Engineer: The target is the replication activator protein Pra from Actinomycetes, possibly just one domain of it: MAMHPIQKDISQSSCLLVTPAAPKVKDPQTGEIATHRETGETLYTVGVVEMLAGRADVLKITVPESGLSDGLAQGAPVRPVGLIALPWARIFNGQLSDGIAYRAEAVEAVK

The starting binder is a nanobody, numbered sequentially along its chain: QVQLVESGGGLVQAEGSLRLSCLVSGDVLSSSPVGWYRQAPGKQREFVARIFISGDIKYADSVRGRFTISKDNSKKTLYLQMGSLQPEDTAVYYCRLVLNIPYWGQGTQVTVSS

Computed backbone of the complex, before any changes:
């Protein structure tokens, strides 16, 4: 049974690309690149700053290659599409680690 | 609830042409990146082409110059014009659209004979 994605609402946010797209490394030891489970396409990570109500948050978003529009430049306004949040947490040796992974169908430039 | 229905597939000889259509229920074609994928026997589904919300278009390298993606919002239809077809283009072709969740059509078979 698949878990329901948590939709991240950015309708009131503005977003800028801050880290250019790079192939997502699945295994740093081997250099293996992550691929989309359904389509096999290379997954990329982009860094996006979300600005809302005077606050700025940096989101690390995983996007398939087909979802990256051409010409995305650092500092350019962008729109993540189909943005979901995937909260995670783990306990190792009594230490809690947690965070939020982000995925999107697309990240495209705003005109 | 969105439904996608592909049509226009069939058997065509190499170097031939076909035009695929994907009818989209609901008035959502202009508000989502929309695209085509294909799956050949024994292979994983692969990206073919996409129109972004901005109108920008992206093609897989294997089809660039031969295929043309387009849409007609008034007809709620996404198109794929396929030219210079080769046997390697034989696959089931699917349209895909993402709103809050991804949607796939049922697929339409394209078979290119040599």
């Amino acid at each position: 049974m698949a878990m329901h994605p948590i939709q991240k609402d950015i309708s009131q946010s503005s977003c800028l690309l801050v880290t250019p797209a790079a192939p997502k490394v699945k295994d740093p030891q081997t250099g293996e690149i992550a691929t989309h489970r359904e389509t096999g396409e290379t997954l990329y990570t982009v860094g996006v700053v979300e600005m809302l109500a005077g606050r700025a948050d940096v989101l690390k978003i995983t996007v398939p290659e087909s979802g990256l529009s051409d010409g995305l430049a650092q500092g350019a306004p962008v729109r993540p599409v189909g943005l979901i949040a995937l909260p995670w947490a783990r306990i190792f040796n009594g230490q809690l680690s947690d965070g939020i992974a982000y995925r999107a169908e697309a990240v495209e430039a705003v005109k | 609830q969105v439904q996608l229905v592909e049509s226009g597939g069939g058997l065509v000889q190499a170097e031939g042409s076909l035009r695929l259509s994907c009818l989209v229920s609901g008035d959502v074609l202009s508000s989502s990146p929309v695209g085509w994928y294909r799956q050949a026997p024994g292979k994983q589904r692969e990206f073919v082409a996409r129109i972004f919300i901005s109108g920008d278009i992206k093609y897989a390298d294997s089809v660039r110059g031969r295929f043309t993606i387009s849409k007609d919002n008034s007809k709620k239809t996404l198109y794929l014009q396929m030219g210079s077809l080769q046997p390697e283009d034989t696959a089931v072709y699917y349209c895909r659209l993402v709103l809050n969740i991804p949607y796939w059509g049922q697929g339409t078979q394209v078979t290119v004979s040599s």

How does it sit?

Analyst: Every structure and change in binding here is computed, not measured. The binder's CDR2 lies against a target loop and strands: R50 bonds to the target's S66 and E105, F52 rests on G67, L68, S69, A106 and E108, and I53 and S54 hydrogen-bond to E108. In CDR1, P33 touches the target's V81, while CDR3 reaches Q7, E38 and E105. Framework residues Y37 and Q44 meet the target loop around T39.

Engineer: Would swapping the starting design for the F52L, S54D variant improve our hit?

Analyst: No, it is a predicted setback. Leucine keeps only the target's E108 from the patch the ring covered, and D54 puts a negative charge beside that same glutamate. The binder's R50 also loses its salt bridge to E105. Either mutation could be responsible.

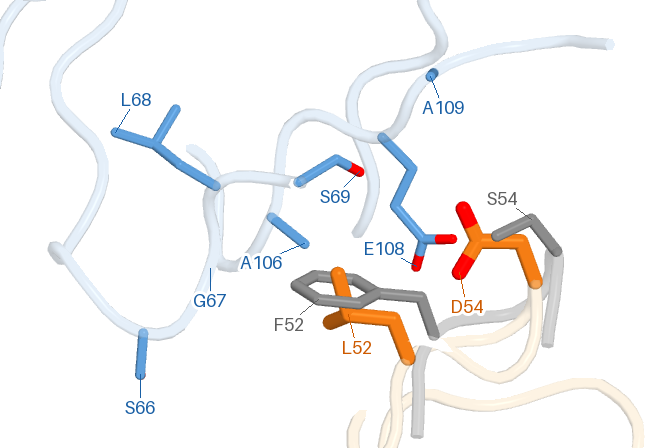
F52L and S54D near the target's G67, L68, S69 and E108, with old side chains gray, new ones orange and target residues blue. Dashes in these pictures mark polar contacts in a single prediction; the text counts only contacts that most of the models share.

Engineer: How does F52Y with S54P stack up against the incumbent, our best design so far?

Analyst: Far behind it in the prediction, with no reliable placement on the target. Tyrosine adds a hydroxyl to a closely surrounded ring, and proline removes the backbone NH at binder position 54, which bonds to the target's E108. Both are plausible causes.

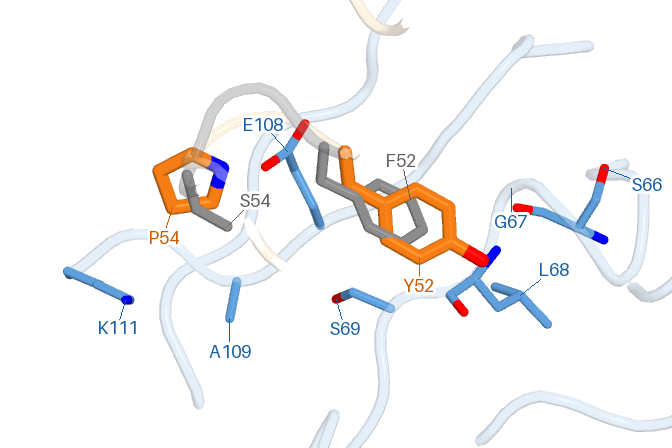
F52Y and S54P laid onto the earlier pose, near the target's G67, S69 and E108.

Engineer: State how S54E with I101Q alters the interaction.

Analyst: The predicted interaction is enhanced, and both mutations enter the incumbent. E54 keeps serine's backbone bond to the target's E108 and trades the side-chain bond for a salt bridge with R79 and contact with K111. Q101 only grazes the target's Q7, where isoleucine had no steady partner. Glutamate's reach is an appealing explanation, but neither mutation is isolated.

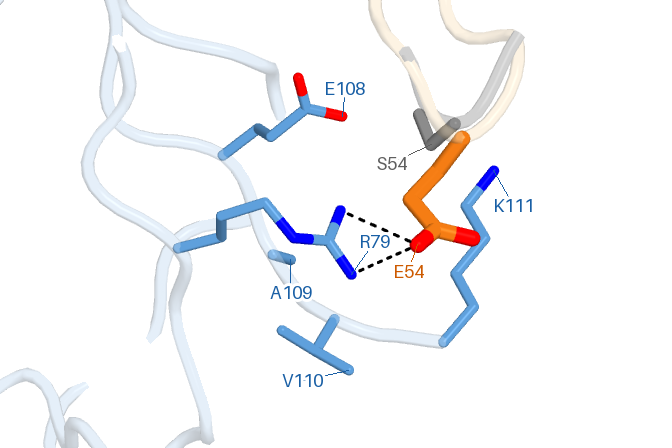
S54E beside the target's R79, E108 and K111.

Engineer: Does the D56E, N100Y variant enhance binding?

Analyst: No, it reduces predicted binding. Binder position 56 gives up a salt bridge with the target's K111 to lie against S69 and D70, gaining a hydrogen bond but facing D70's like charge. Y100 leans on the target's Q7 without the backbone bond N100 made. Either change may contribute.

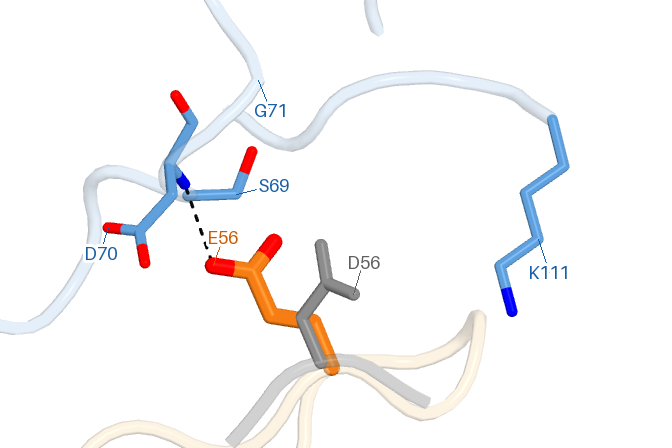
D56E near the target's S69, D70 and K111.

Engineer: Would F52L alone tighten or loosen the grip?

Analyst: Loosen it, by prediction. Leucine touches the target's S69 and E108 but lets go of G67, L68 and A106. The binder's R50 rearranges and loses E105, and D56 loses K111. I infer that the flat ring both covers this patch and keeps its neighbors positioned.

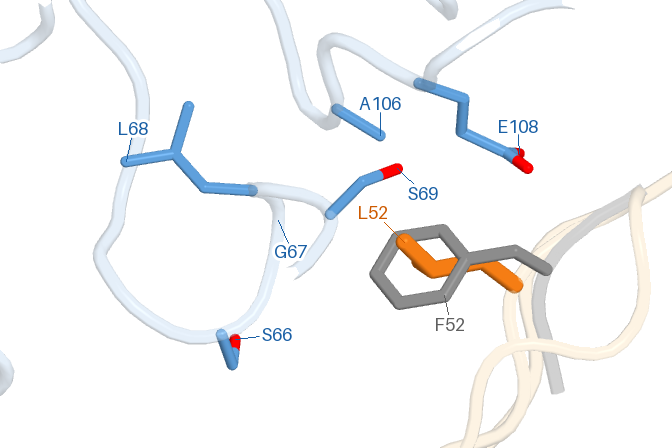
F52L among the target's G67, L68, S69, A106 and E108.

Engineer: Would trading the incumbent for L99I improve our hit?

Analyst: No, it is computed as a lateral change. Leucine at this CDR3 position has no steady partner, and isoleucine merely brushes the target's G82. Moving a branch probably matters little at the fringe, and L99 stays.

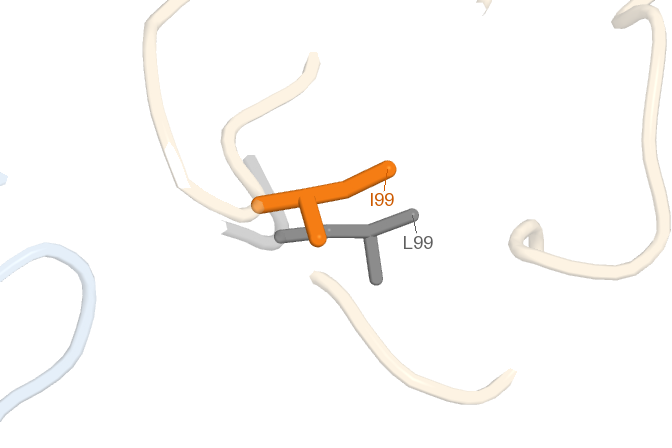
L99I, with no target residue close enough to be drawn.

Engineer: How does R50L compare with the incumbent?

Analyst: It is predicted to fall far behind. Arginine bonds to the side chain and backbone of the target's S66 and pairs with E105. Leucine, shorter and nonpolar, can do neither and scarcely reaches S66. The binder's F52 also slips off A106. This polar spot appears to need a long hydrogen-bond donor.

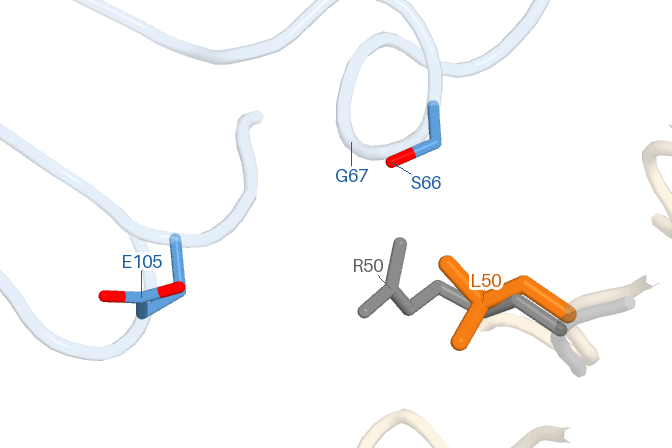
R50L near the target's S66, G67 and E105.

Engineer: State what I53W does to the interaction.

Analyst: The computed interaction is greatly diminished. Isoleucine sits against the target's E108 and bonds to it through the backbone, whereas the tryptophan variant finds no dependable pose. The indole may be too bulky to lie so close to the strand.

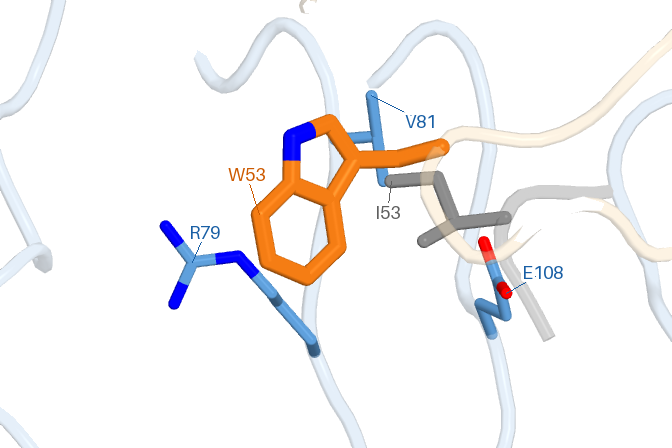
I53W beside the target's R79, V81 and E108.

Engineer: Does I53E enhance binding?

Analyst: No, predicted binding drops sharply, again without a trustworthy pose. Replacing isoleucine's nonpolar contact with a carboxylate beside the target's E108 could cause repulsion, though there are no new contacts to confirm that.

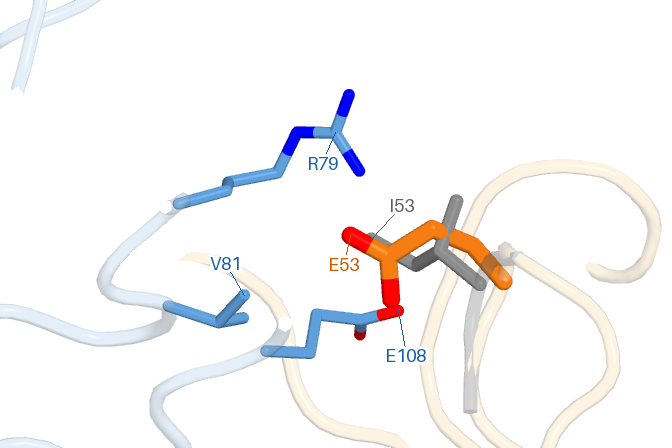
I53E laid onto the earlier pose, near the target's R79, V81 and E108.

Engineer: Would I53G with L99Y tighten or loosen the grip?

Analyst: Loosen it greatly, in the model. Glycine retains the backbone bond to the target's E108 but has no side chain to pack, and Y99, like leucine, finds no steady partner. The binder's R50 loses E105, while E54 leaves K111 and nears E108's negative charge. Losing isoleucine may unsettle CDR2, although tyrosine cannot be ruled out.

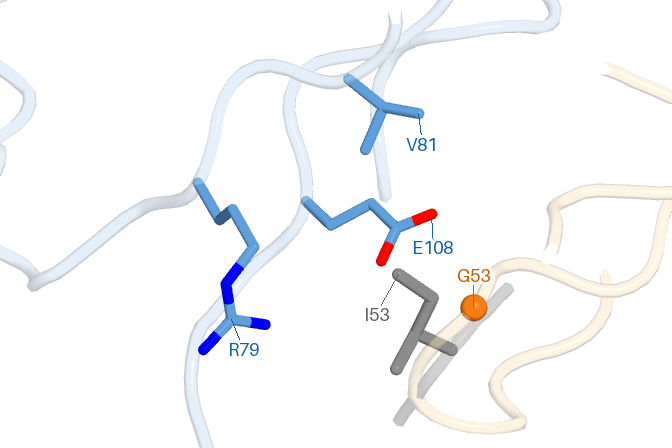
I53G near the target's R79, V81 and E108.

Engineer: Would switching to F52T with I53N improve our hit?

Analyst: No, it is a large predicted setback. Threonine hydrogen-bonds to the target's E108 but abandons the rest of the ring's patch. Asparagine loses isoleucine's hold on E108 and only skims V81. Farther away, the binder's Q44 loses R37 and T39. Together, small polar groups seem poor replacements for this hydrophobic pair.

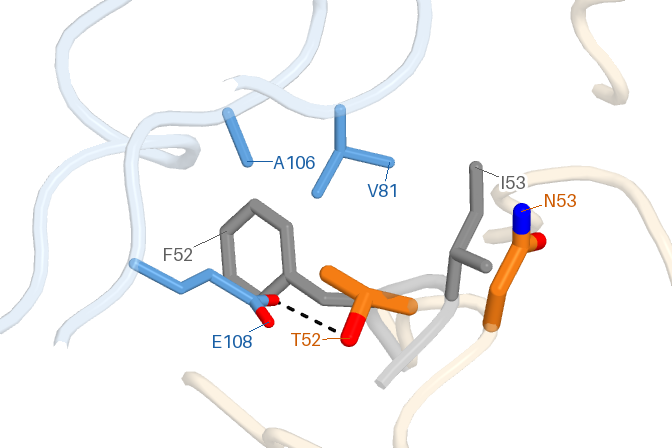
F52T and I53N, with the old binder laid onto the new pose, near the target's V81, A106 and E108.

Engineer: How does P33F stack up?

Analyst: Behind the incumbent, as modelled. Proline touches only the target's V81, and phenylalanine adds G67, E105 and A106. However, the binder's F52 loses A106, R50 loses its bridge to E105, and E54 approaches E108's like charge. The new ring seems to crowd its CDR2 neighbors.

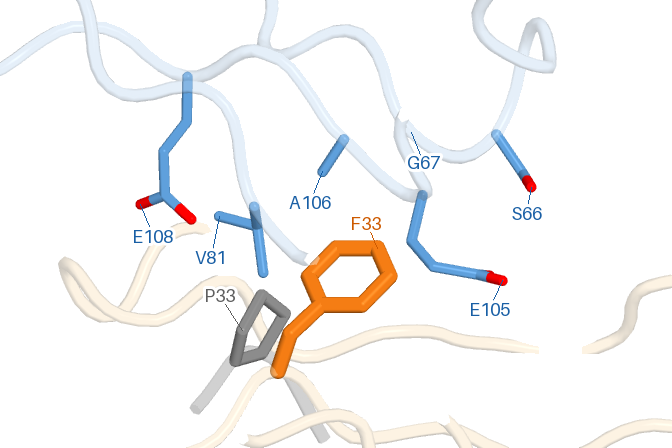
P33F among the target's G67, V81, E105 and A106.

Engineer: State how R50Y with E54S changes the interaction.

Analyst: The predicted interaction is much diminished, and no convincing pose emerges. The mutations remove the side chains that form salt bridges with the target's E105 and R79. The starting design docks with serine at 54, so I suspect the rigid, uncharged tyrosine more, though it is not tested alone.

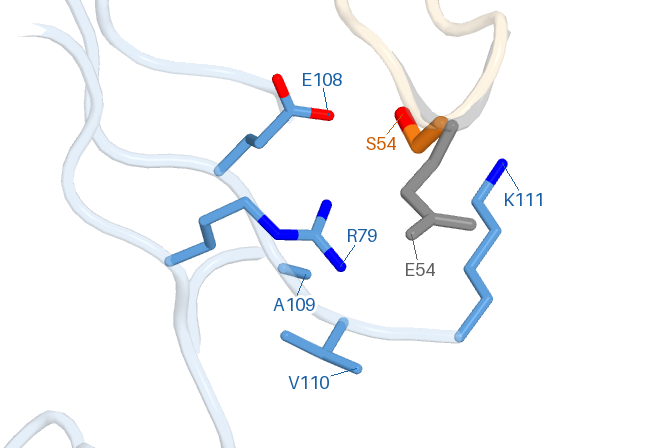
E54S laid onto the earlier pose, near the target's R79, E108 and K111.

Engineer: Does P33L enhance binding?

Analyst: Yes, it enhances predicted binding and joins the incumbent. Leucine keeps proline's contact with the target's V81 and extends to E105 and A106, and the binder's V98 now meets V81 too. Unlike phenylalanine, it leaves the R50 and F52 contacts intact, suggesting that it fills the available space without crowding.

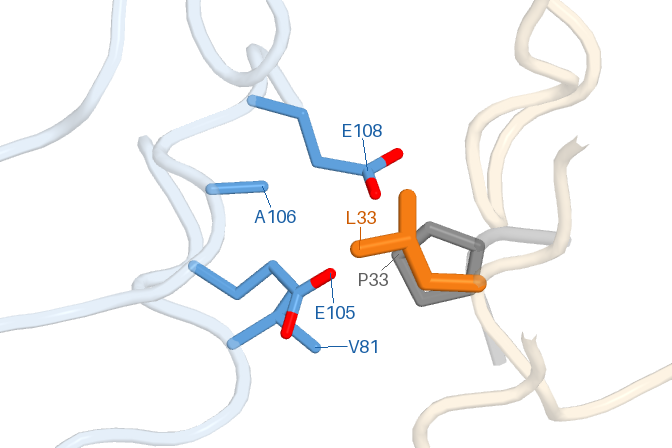
P33L beside the target's V81, E105 and A106.

Engineer: Would I53V tighten or loosen the grip?

Analyst: Likely neither, by prediction, so I53 stays. In this incumbent, isoleucine touches the target's R79, V81 and E108. Valine keeps only E108, including the backbone bond. A compact, branched, nonpolar side chain apparently suffices, even one carbon shorter.

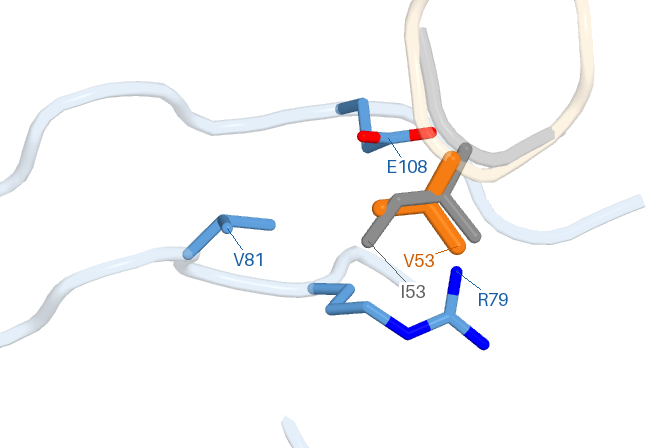
I53V near the target's R79, V81 and E108.

Engineer: Would adopting V28I with F52L improve our hit?

Analyst: No, the model shows a setback. Binder position 28 has no steady target contact with either side chain. L52 holds only the target's E108, while the binder's L33 loses A106 and R50 loses E105. This resembles F52L alone, making that the likelier cause.

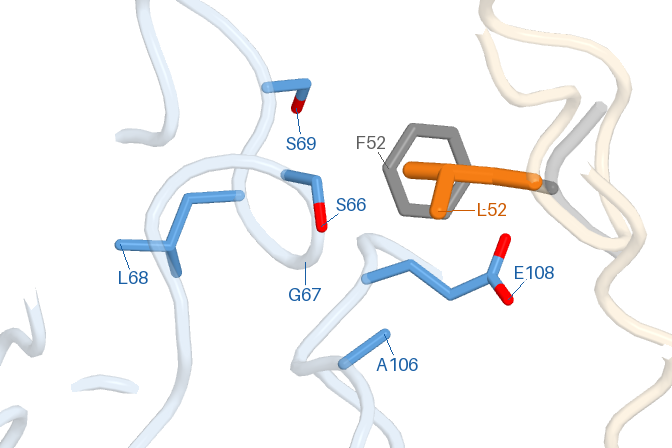
F52L near the target's G67, L68, S69, A106 and E108.

Engineer: Where does F52G with P102I stand against the incumbent?

Analyst: Far behind it in predicted binding. Glycine vacates the ring's patch and hardly meets the target's E108. I102 sits against E105, which proline only grazed, but the binder's L33 and R50 both lose that residue. The missing ring is the probable cause, given the other variants at 52.

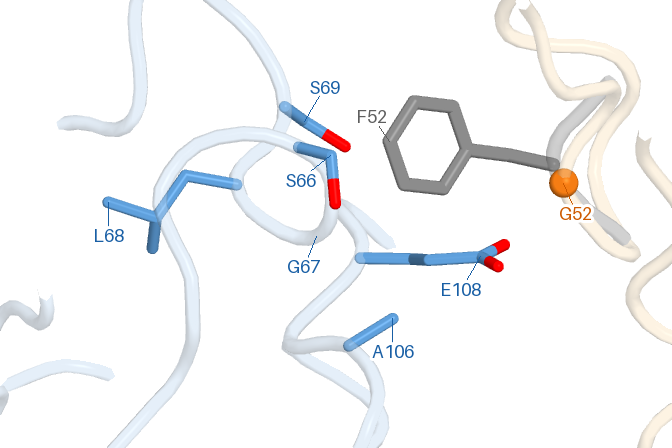
F52G near the target's G67, L68, S69, A106 and E108.

Engineer: State how R96S with N100F affects the interaction.

Analyst: It leaves the predicted strength about unaltered, and neither mutation is kept. Serine loses arginine's salt bridge with the target's E105, and the binder's R50 loses its own. F100 gives up the backbone bond to Q7, lightly touching Q7 and G82. The contacts don't explain the level result, but they caution against blaming other setbacks on the E105 bridge alone.

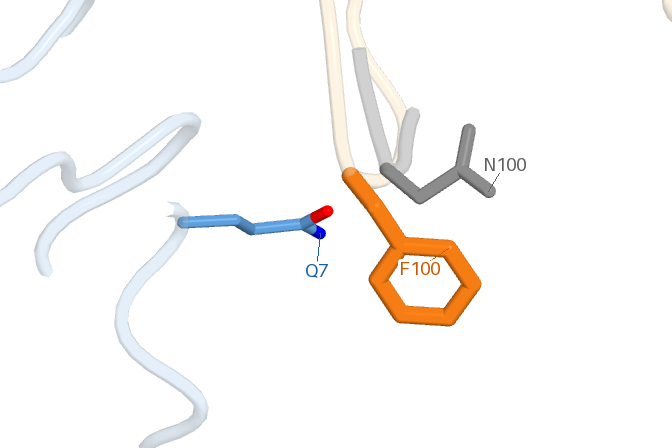
N100F beside the target's Q7.

Engineer: Does F52W enhance binding?

Analyst: No, it greatly reduces predicted binding, and the variant cannot be placed with confidence. Phenylalanine fits between the target's G67 to S69 loop and the strand carrying A106 and E108. The larger indole may not fit, so being aromatic is evidently not enough.

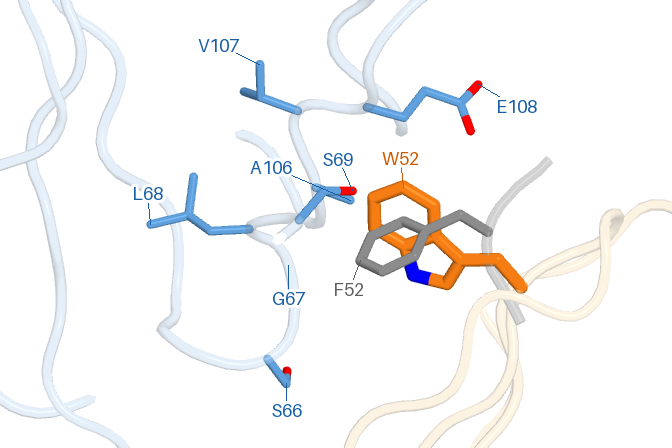
F52W among the target's G67, L68, S69, A106 and E108.

Engineer: Which design is best overall?

Analyst: The one carrying P33L, S54E and I101Q, which has a confidently modelled interface and is predicted to bind far better than the start: QVQLVESGGGLVQAEGSLRLSCLVSGDVLSSSLVGWYRQAPGKQREFVARIFIEGDIKYADSVRGRFTISKDNSKKTLYLQMGSLQPEDTAVYYCRLVLNQPYWGQGTQVTVSS

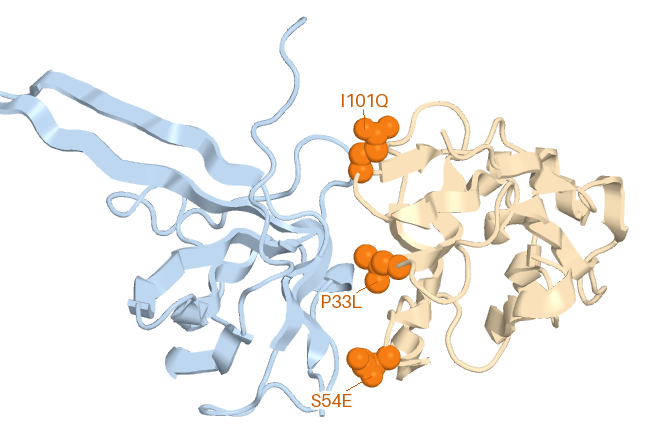
The final complex, with the target pale blue, the binder pale orange and side chains that differ from the start as orange spheres.

Engineer: What does this target want from a binder?

Analyst: The predictions favor a closely fitted CDR2. That means arginine at binder position 50 for the target's S66 and E105, phenylalanine at 52 between loop and strand, and isoleucine or valine at 53 against E108. Glutamate at 54 reaches the target's R79, though its gain comes paired with I101Q. In CDR1, a medium aliphatic side chain, leucine at 33, covers the target's V81, E105 and A106. CDR3 looks more tolerant, accepting L99I and the R96S, N100F pair.

The predictions disfavor leucine at 50, shrinking or enlarging the ring at 52, tryptophan or glutamate at 53, and phenylalanine at 33. Acids that end up beside the target's D70 or E108 also accompany setbacks. Added contact is favored where it leaves the existing CDR2 fit undisturbed.